The target is a DUF2786 domain-containing protein from Rhodococcus.

Target sequence: MLGKIRGLLAKAESTQFPAEAEAFSAKAQDLMTRYAIDHALLESDNPRGSIGDVTTRRILVDSPYSEAKSLLLHSVCEANGARTLWYKRFALVNIVGLEVDLDLCELLFTSLLVQSSRALDELAESPEARGRSFRKSFLIAYAHRIGQRLLEARERATKAASEHHGSALLPILAERSDAVNKAFTAMYPSTTEVLIEARDHAGRRAGRAAAERADLTGGRERIDKSDLAS

Starting minibinder: MSRLIEANFPFPKDAGRRYSRADLVAAARETLDRLVARGILPPDEADDIKAELDKRNGNEVGEPFGDPREYLDAYERVLDEVVAEALR

A model of the two together, with the target as the first chain:
Amino acid sequence: MLGKIRGLLAKAESTQFPAEAEAFSAKAQDLMTRYAIDHALLESDNPRGSIGDVTTRRILVDSPYSEAKSLLLHSVCEANGARTLWYKRFALVNIVGLEVDLDLCELLFTSLLVQSSRALDELAESPEARGRSFRKSFLIAYAHRIGQRLLEARERATKAASEHHGSALLPILAERSDAVNKAFTAMYPSTTEVLIEARDHAGRRAGRAAAERADLTGGRERIDKSDLAS
Amino acid sequence: MSRLIEANFPFPKDAGRRYSRADLVAAARETLDRLVARGILPPDEADDIKAELDKRNGNEVGEPFGDPREYLDAYERVLDEVVAEALR
Repeated sequence: MLGKIRGLLAKAESTQFPAEAEAFSAKAQDLMTRYAIDHALLESDNPRGSIGDVTTRRILVDSPYSEAKSLLLHSVCEANGARTLWYKRFALVNIVGLEVDLDLCELLFTSLLVQSSRALDELAESPEARGRSFRKSFLIAYAHRIGQRLLEARERATKAASEHHGSALLPILAERSDAVNKAFTAMYPSTTEVLIEARDHAGRRAGRAAAERADLTGGRERIDKSDLAS
Repeated sequence: MSRLIEANFPFPKDAGRRYSRADLVAAARETLDRLVARGILPPDEADDIKAELDKRNGNEVGEPFGDPREYLDAYERVLDEVVAEALR
């Protein structure tokens, strides 16, 4: 399963055809959600279950724009059953969750970094888009909108899976989420929320527009099917 | 609503010196105290873990960490053990 997901994301990153990139990303997202749900169902039958499997990983988030890139990772993790802790001083993020969810978060984060970088490069023909303020605000808005789209996609996939597997799925997923939150709170009992603002209006607009074109939710799937028919 | 969660931890306020194993133990003990205060960890279990921390790190006298990231790595390994024990 992970190998297939990796393959689809790699094809989305490497193709020069937008419709193919969108189709590969949509399939990868669907497979990632199904994989996480299937894993949750399998683990619910194990008396030593997923609660004992909460772990952490350290993700280095390179300059430039480490803050905005960290927000992207946060957005991906929140939509995929994981929590994040930001070490601003070291330009890194600890991600906390179940092993399977952390695997998916890293794959998706890496893919979205590549896609966002390409979108910025395509805009760089404009002098306005070459400025630091524009590019930072682009990435912040990109991360925010991607997070919204990922949550929406997960809600749709969870609803579909609940209709297929029965109402017992939702309590299983809630128990897994509670285990992750309990572990996170135990590990990091003292934290501060930091507001991350996109101050450049043009950058913010461009970043949101780029995030709408990233094919991770139903909105991009509509465009993808139209392009494939041509 | 774009927000990050930043750690209020584990770095001594004196950023001009290298971190030590004493700094690591102090940070781990503070985390245990917060777990007890929040009702997550019984006080007697926290005392047992503190004793193990003191025993293990009292026997590992050595140079301060050469790199703040090395300190963070060592702390995170200790924290992972502490949390695993507390959640058992």

All structures and binding outcomes here are computed predictions, and none has been checked by experiment.

The first design made the swaps E6->S, N8->S and P68->F in the binder. E6, on the binder's strand, paired backbones with target T192 and lay against V194. N8, just past the strand, hydrogen-bonded to target S190, T191 and T192, and P68 rested on target F90. The design underperformed the starting sequence in silico. It had no reliable pose, so the cause was unclear, and the start remained the baseline.

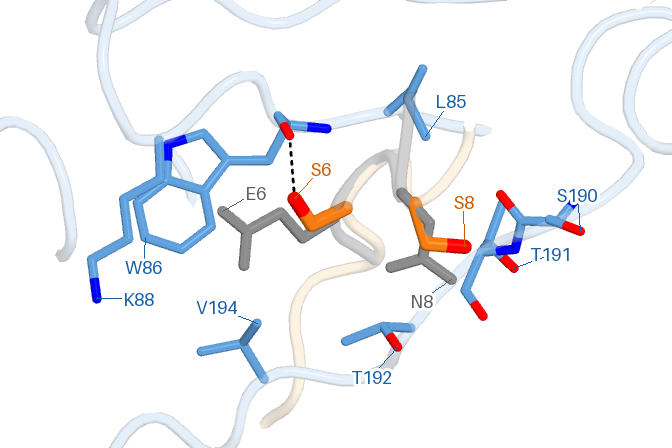
E6->S and N8->S, with old side chains in gray, new ones in orange, and target residues including S190, T191 and T192 in blue. These views use one predicted model apiece and draw its polar contacts as dashes; the text counts only contacts that most of the models share.

Next came E63->R, D80->Q and V83->A. Neither E63, in a loop, nor D80, on the binder's third helix, had a lasting target contact, while V83 on that helix touched target A186 and M187. This was a better predicted binder and became the baseline. Q80 hydrogen-bonded to target T56 and leaned on M187, A83 kept valine's partners, and R63 stayed off the interface. Glutamine's longer reach plausibly helped, though no swap was tested alone.

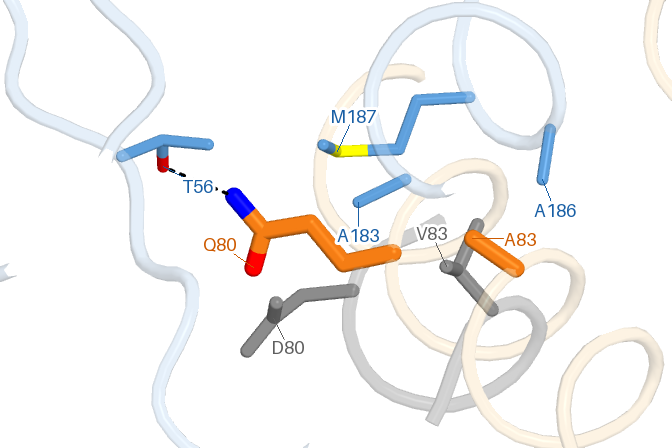
V83->A and D80->Q beside target T56, A186 and M187.

I40->T changed a loop residue that only grazed target T185, and A83->S changed the alanine against target A186 and M187. The pair underperformed in silico. T40 had no stable contact, and S83 kept the same neighbors. A hydroxyl may suit that nonpolar patch less well than a plain methyl.

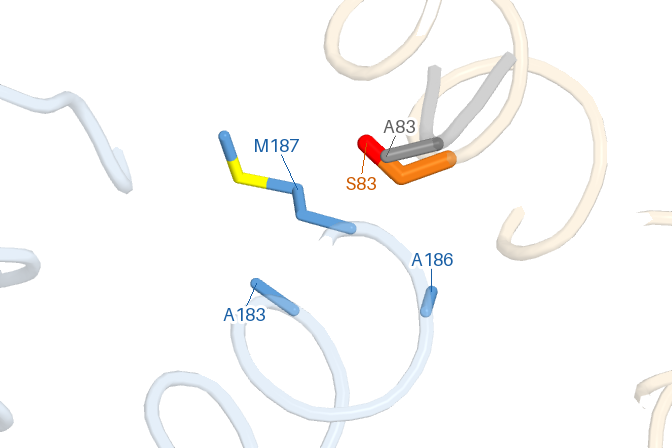
A83->S next to target A183, A186 and M187.

Two leucines were then enlarged with L4->F and L87->F. On the strand, L4 nestled among target S70, L71, H74, W86 and I196. At the end of the third helix, L87 met target I51, K182, A183 and A186. The result was a much poorer predicted binder, with no trustworthy pose. One or both sites may lack room for a rigid ring.

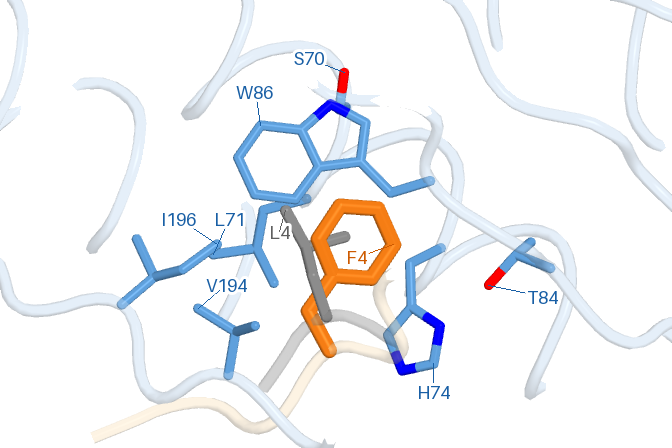
L4->F among target L71, H74, W86 and I196.

The following design combined K13->E, R34->A, I49->L and L79->I. R34, on the first helix, touched target P189 and hydrogen-bonded to S190, and L79 lay against target Y188. K13 and I49 had no regular partners. It outperformed the baseline in silico by a wide margin, and all four swaps were kept. A34 retained only P189, which binder R38 now touched too, while I79 stayed on Y188 and the other two remained off the target. Trimming R34 may have let the helix settle over the proline, but the contacts hardly explain so large a gain.

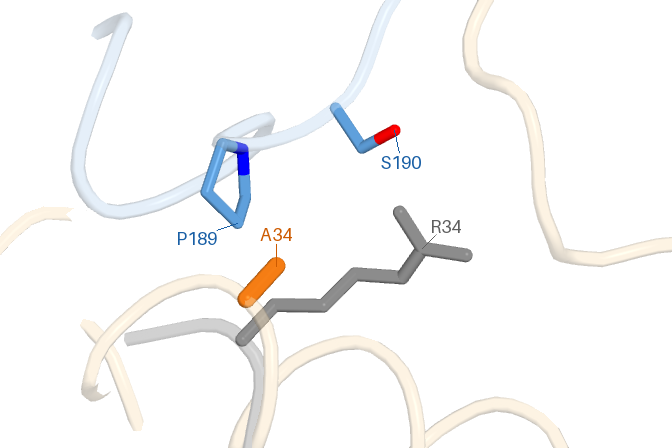
R34->A by target P189 and S190.

S20->T and D67->S altered two loop residues with no consistent target contact. Together they made a better predicted binder, which took over as the baseline. Neither new residue engaged the target, and binder I79 lost its contact with Y188, so the interface offered no explanation.

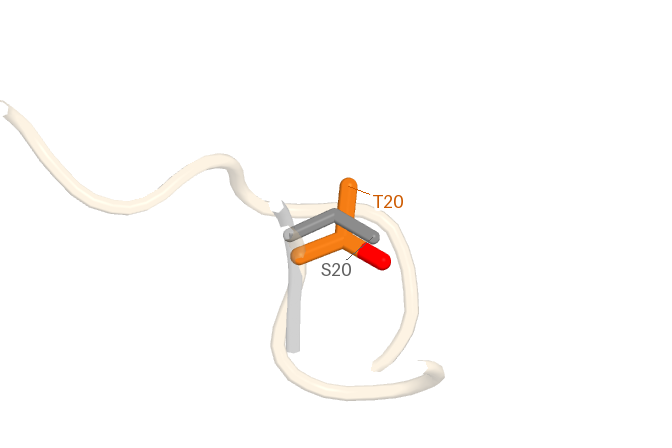
S20->T, with no target residue near enough to draw.

On the strand, L4->V and I5->V shortened neighboring side chains. L4 filled the pocket around target L71 and W86, while I5 paired backbones with W86 and touched T191. The baseline stayed, as this design underperformed it in silico. The backbone bonds survived, but V4 no longer reached target S70. Valine probably underfilled the pocket that phenylalanine may have crowded.

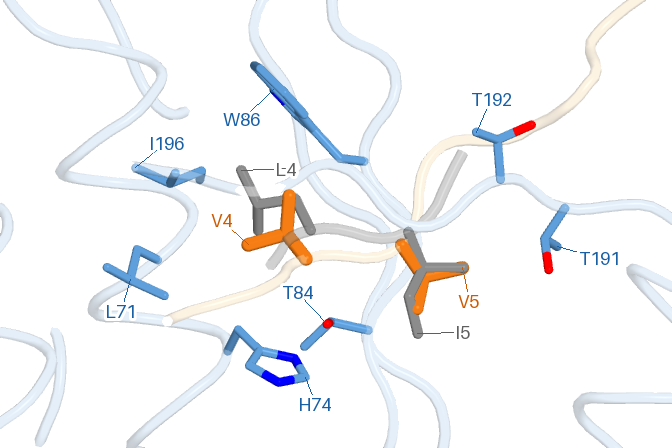
L4->V and I5->V near target L71, H74, W86 and T191.

Another design paired R3->Y with L4->P. R3 formed a salt bridge with target E193, lay along L195 and bonded to H74 through its backbone. L4, besides filling its pocket, paired backbones with target V194. Predicted binding was poorer. The strand slipped by about one residue: Y3 took over binder S2's backbone pairing with target I196, P4 landed on E193, and binder I5 lost its pairing with W86. Proline has no backbone NH to donate, which probably disfavored the original alignment.

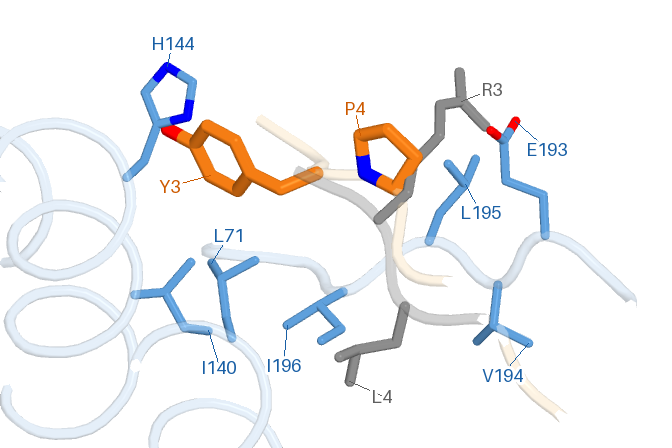
R3->Y and L4->P with target L71, H144, E193 and I196.

R3->E reversed the charge facing target E193, and F11->L replaced a loop aromatic resting on target Y87 and F90. This design also underperformed in silico. E3 sat close to the like-charged E193, and L11 left both rings, making only a backbone bond to target R89. Repulsion and lost aromatic packing were both plausible costs.

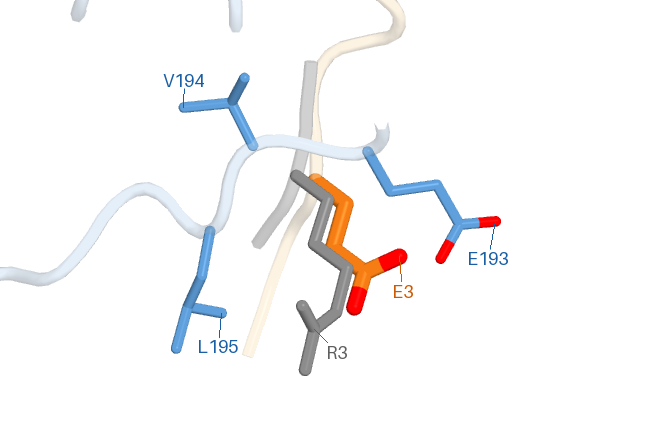
R3->E alongside target E193, V194 and L195.

Then came R3->M, P68->W and I79->M, at the E193 salt bridge and at two third-helix residues touching target F90 and M187, respectively. The combination was a far poorer predicted binder. M3 kept L195 but could not form the salt bridge, W68 spread across F90 and L92, and M79 scarcely reached M187. The tryptophan's extra contact apparently did not offset the losses, or its bulk was itself a cost.

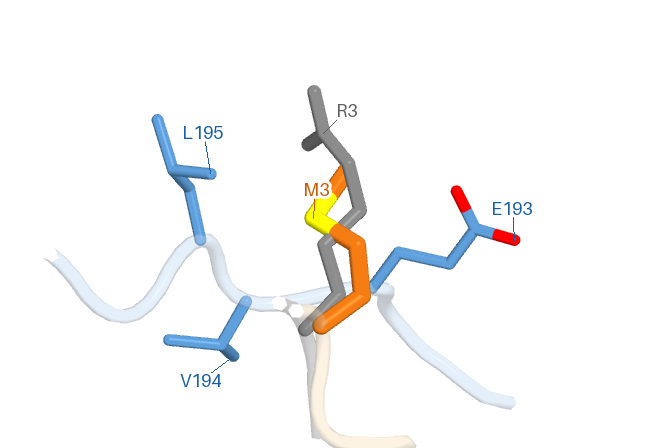
R3->M beside target E193 and L195.

The next swaps were M1->Y, F9->H, T31->M and L72->F. In that order, the old residues touched target L195, S190, P189, and the Y87 and F90 rings. In silico, the design underperformed badly. Y1 added target E197, M31 added M187, and F72 added R58 and L92, but H9 lost its hold. Binder E76 also stopped packing against target Y87 and Y188, so the larger residues may have disturbed the seating of the third helix.

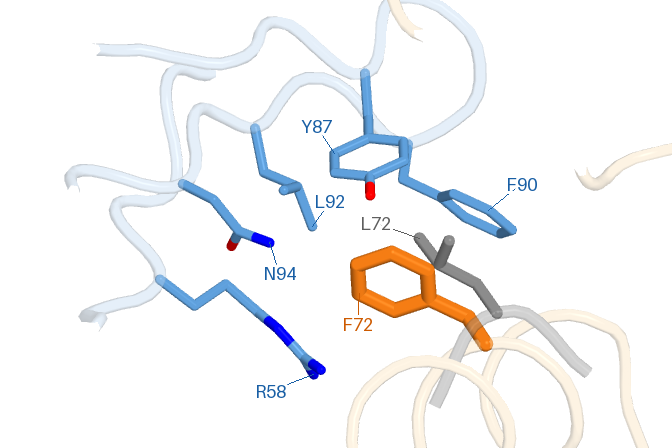
L72->F amid target R58, Y87, F90 and L92.

S2->Q, A15->R and Q80->N followed. S2 touched target L71, hydrogen-bonded to H144 and paired backbones with I196. A15 had no steady partner, and Q80 bonded to target T56 and lay on M187. They gave a poorer predicted binder. Q2 preserved serine's interactions and R15 found no partner, but N80 lost T56 and only brushed M187. Like the original aspartate, asparagine was probably too short.

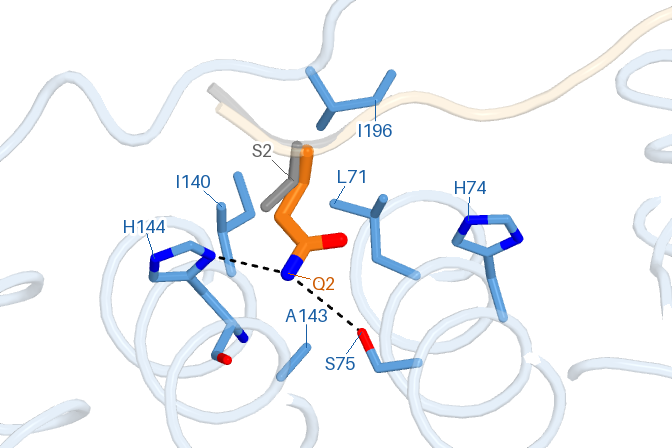
S2->Q near target L71, H144 and I196.

One design joined R3->H, L35->M and E76->Y. R3 held the bridge to target E193, and L35 on the first helix covered target A186 and P189. From the third helix, E76 hydrogen-bonded to target Y87, N94 and Y188. The design heavily underperformed the baseline in silico. M35 kept leucine's partners, but H3 lost the bridge and the bond to H74, and Y76 touched N94 and Y188 without hydrogen bonding. A carboxylate likely suits that cluster of donors better than a bulky ring.

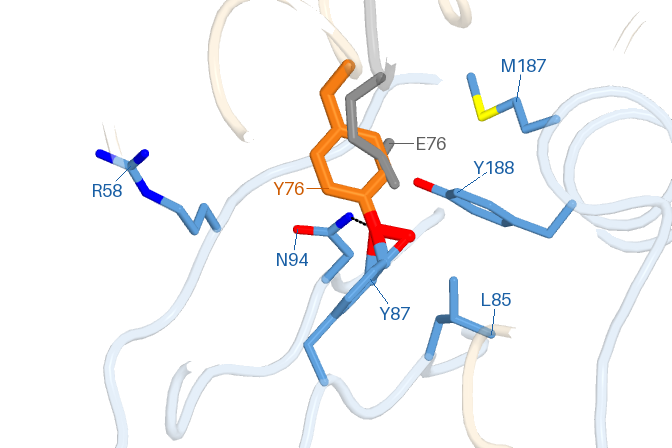
E76->Y facing target Y87, N94 and Y188.

A34->W replaced the alanine over target P189, and R88->Y changed the binder's terminal residue, which had no persistent contact. The outcome was a much poorer predicted binder. W34 touched P189 and S190, while Y88 stayed unengaged. Arginine had reached the same pair, hinting that bulk here is unwelcome, although position 34 was never changed alone.

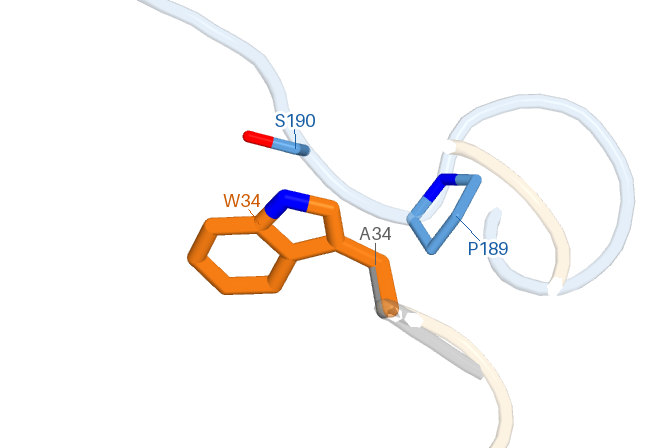
A34->W against target P189 and S190.

R3->Y was tried again, with E6->Y, A7->E and D73->E. Beyond the R3 salt bridge, E6 paired backbones with target T192 and touched W86 and V194, A7 touched target L85, and D73 formed a salt bridge with target R58. This set underperformed severely in silico. The strand slid as before, with Y3 pairing with I196, Y6 with W86 and E7 with T192, and E73 made only glancing contact with R58. Both slipped strands carried Y3, suggesting that tyrosine favors a less suitable alignment.

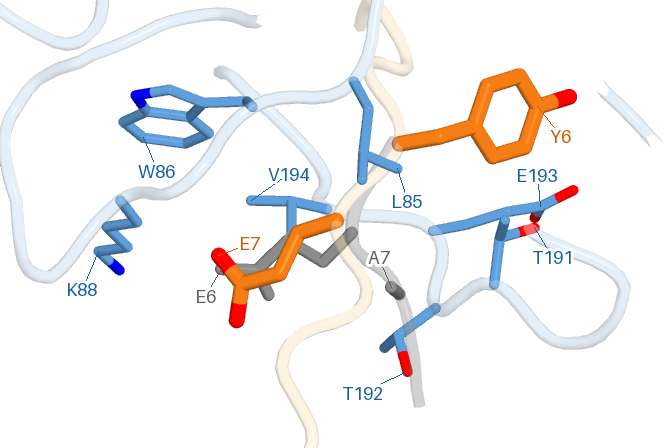
E6->Y and A7->E with target W86, T191, T192 and V194.

Another combination was S2->D, N8->R and P68->T. S2 hydrogen-bonded to target H144, N8 made a web of bonds to target S190, T191 and T192, and P68 sat on target F90. It was a far poorer predicted binder. T68 still touched F90, but D2 lost the H144 bond, and R8 kept only its backbone bond to S190 and some packing. Asparagine's compact amide, which both donates and accepts, seemed hard to replace.

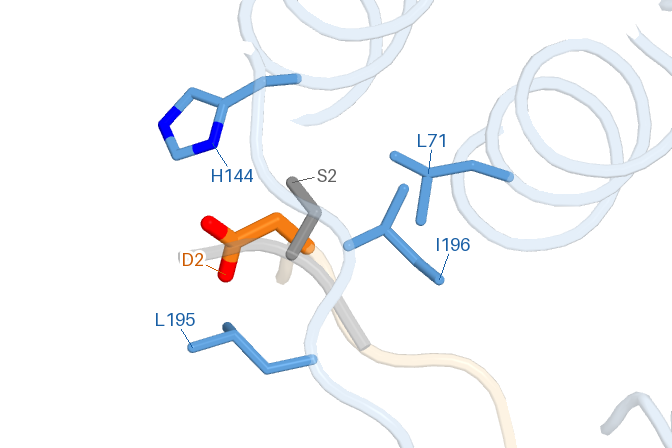
S2->D next to target L71, H144 and I196.

R3->T and N8->E changed the partners of target E193 and of the S190 to T192 stretch. The design underperformed in silico. T3 touched E193 without a salt bridge, E8 bonded to S190 but no longer to T191 or T192, and binder S2 lost its bond to H144. Looser polar anchoring at both ends of the strand was the likely cause.

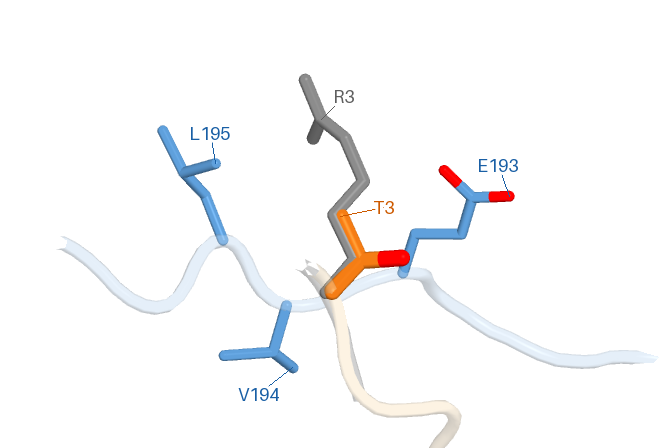
R3->T beside target E193, V194 and L195.

The best design was therefore the baseline reached with S20->T and D67->S, which also carried K13->E, R34->A, I49->L, E63->R, L79->I, D80->Q and V83->A. It had a confidently modeled interface and was a far better predicted binder than the start.

Final sequence: MSRLIEANFPFPEDAGRRYTRADLVAAARETLDALVARGILPPDEADDLKAELDKRNGNEVGRPFGSPREYLDAYERVIQEVAAEALR

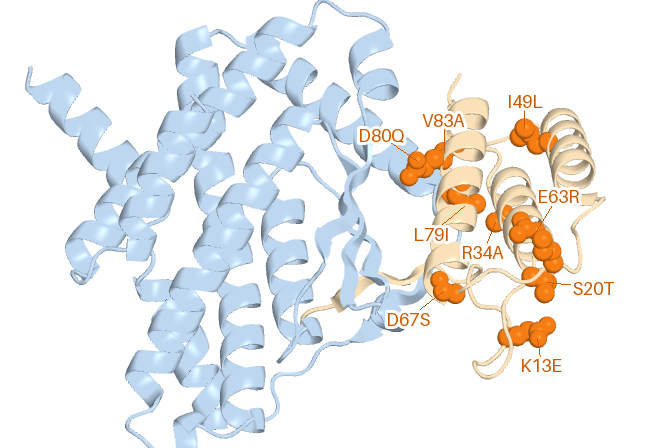
The final complex, with the target in pale blue, the binder in pale orange, and side chains that differ from the start as orange spheres.

For this target, the predictions favor a binder strand that pairs with target W86 on one side and T192 and V194 on the other. Along it and at its ends, they favor S2 at target H144, a positive R3 opposite E193, a leucine-sized residue at position 4 in the pocket by L71 and W86, and N8 against S190 to T192. Binder F11 and L72 cover target Y87 and F90.

On the third helix, the favored polar residues are D73 for target R58, E76 for Y87, N94 and Y188, and a glutamine at position 80 long enough to reach T56. Small nonpolar residues appear to suit position 34 over target P189 and position 83 against A186 and M187, with L87 packing nearby.

Swaps always came in groups, so each preference is an inference. The predictions argue against proline in the strand, giving up the charge at position 3, disrupting the hydrogen bonds of N8 or E76, and placing large rings at positions 3, 4, 34, 68 or 72, even where they touch more of the target.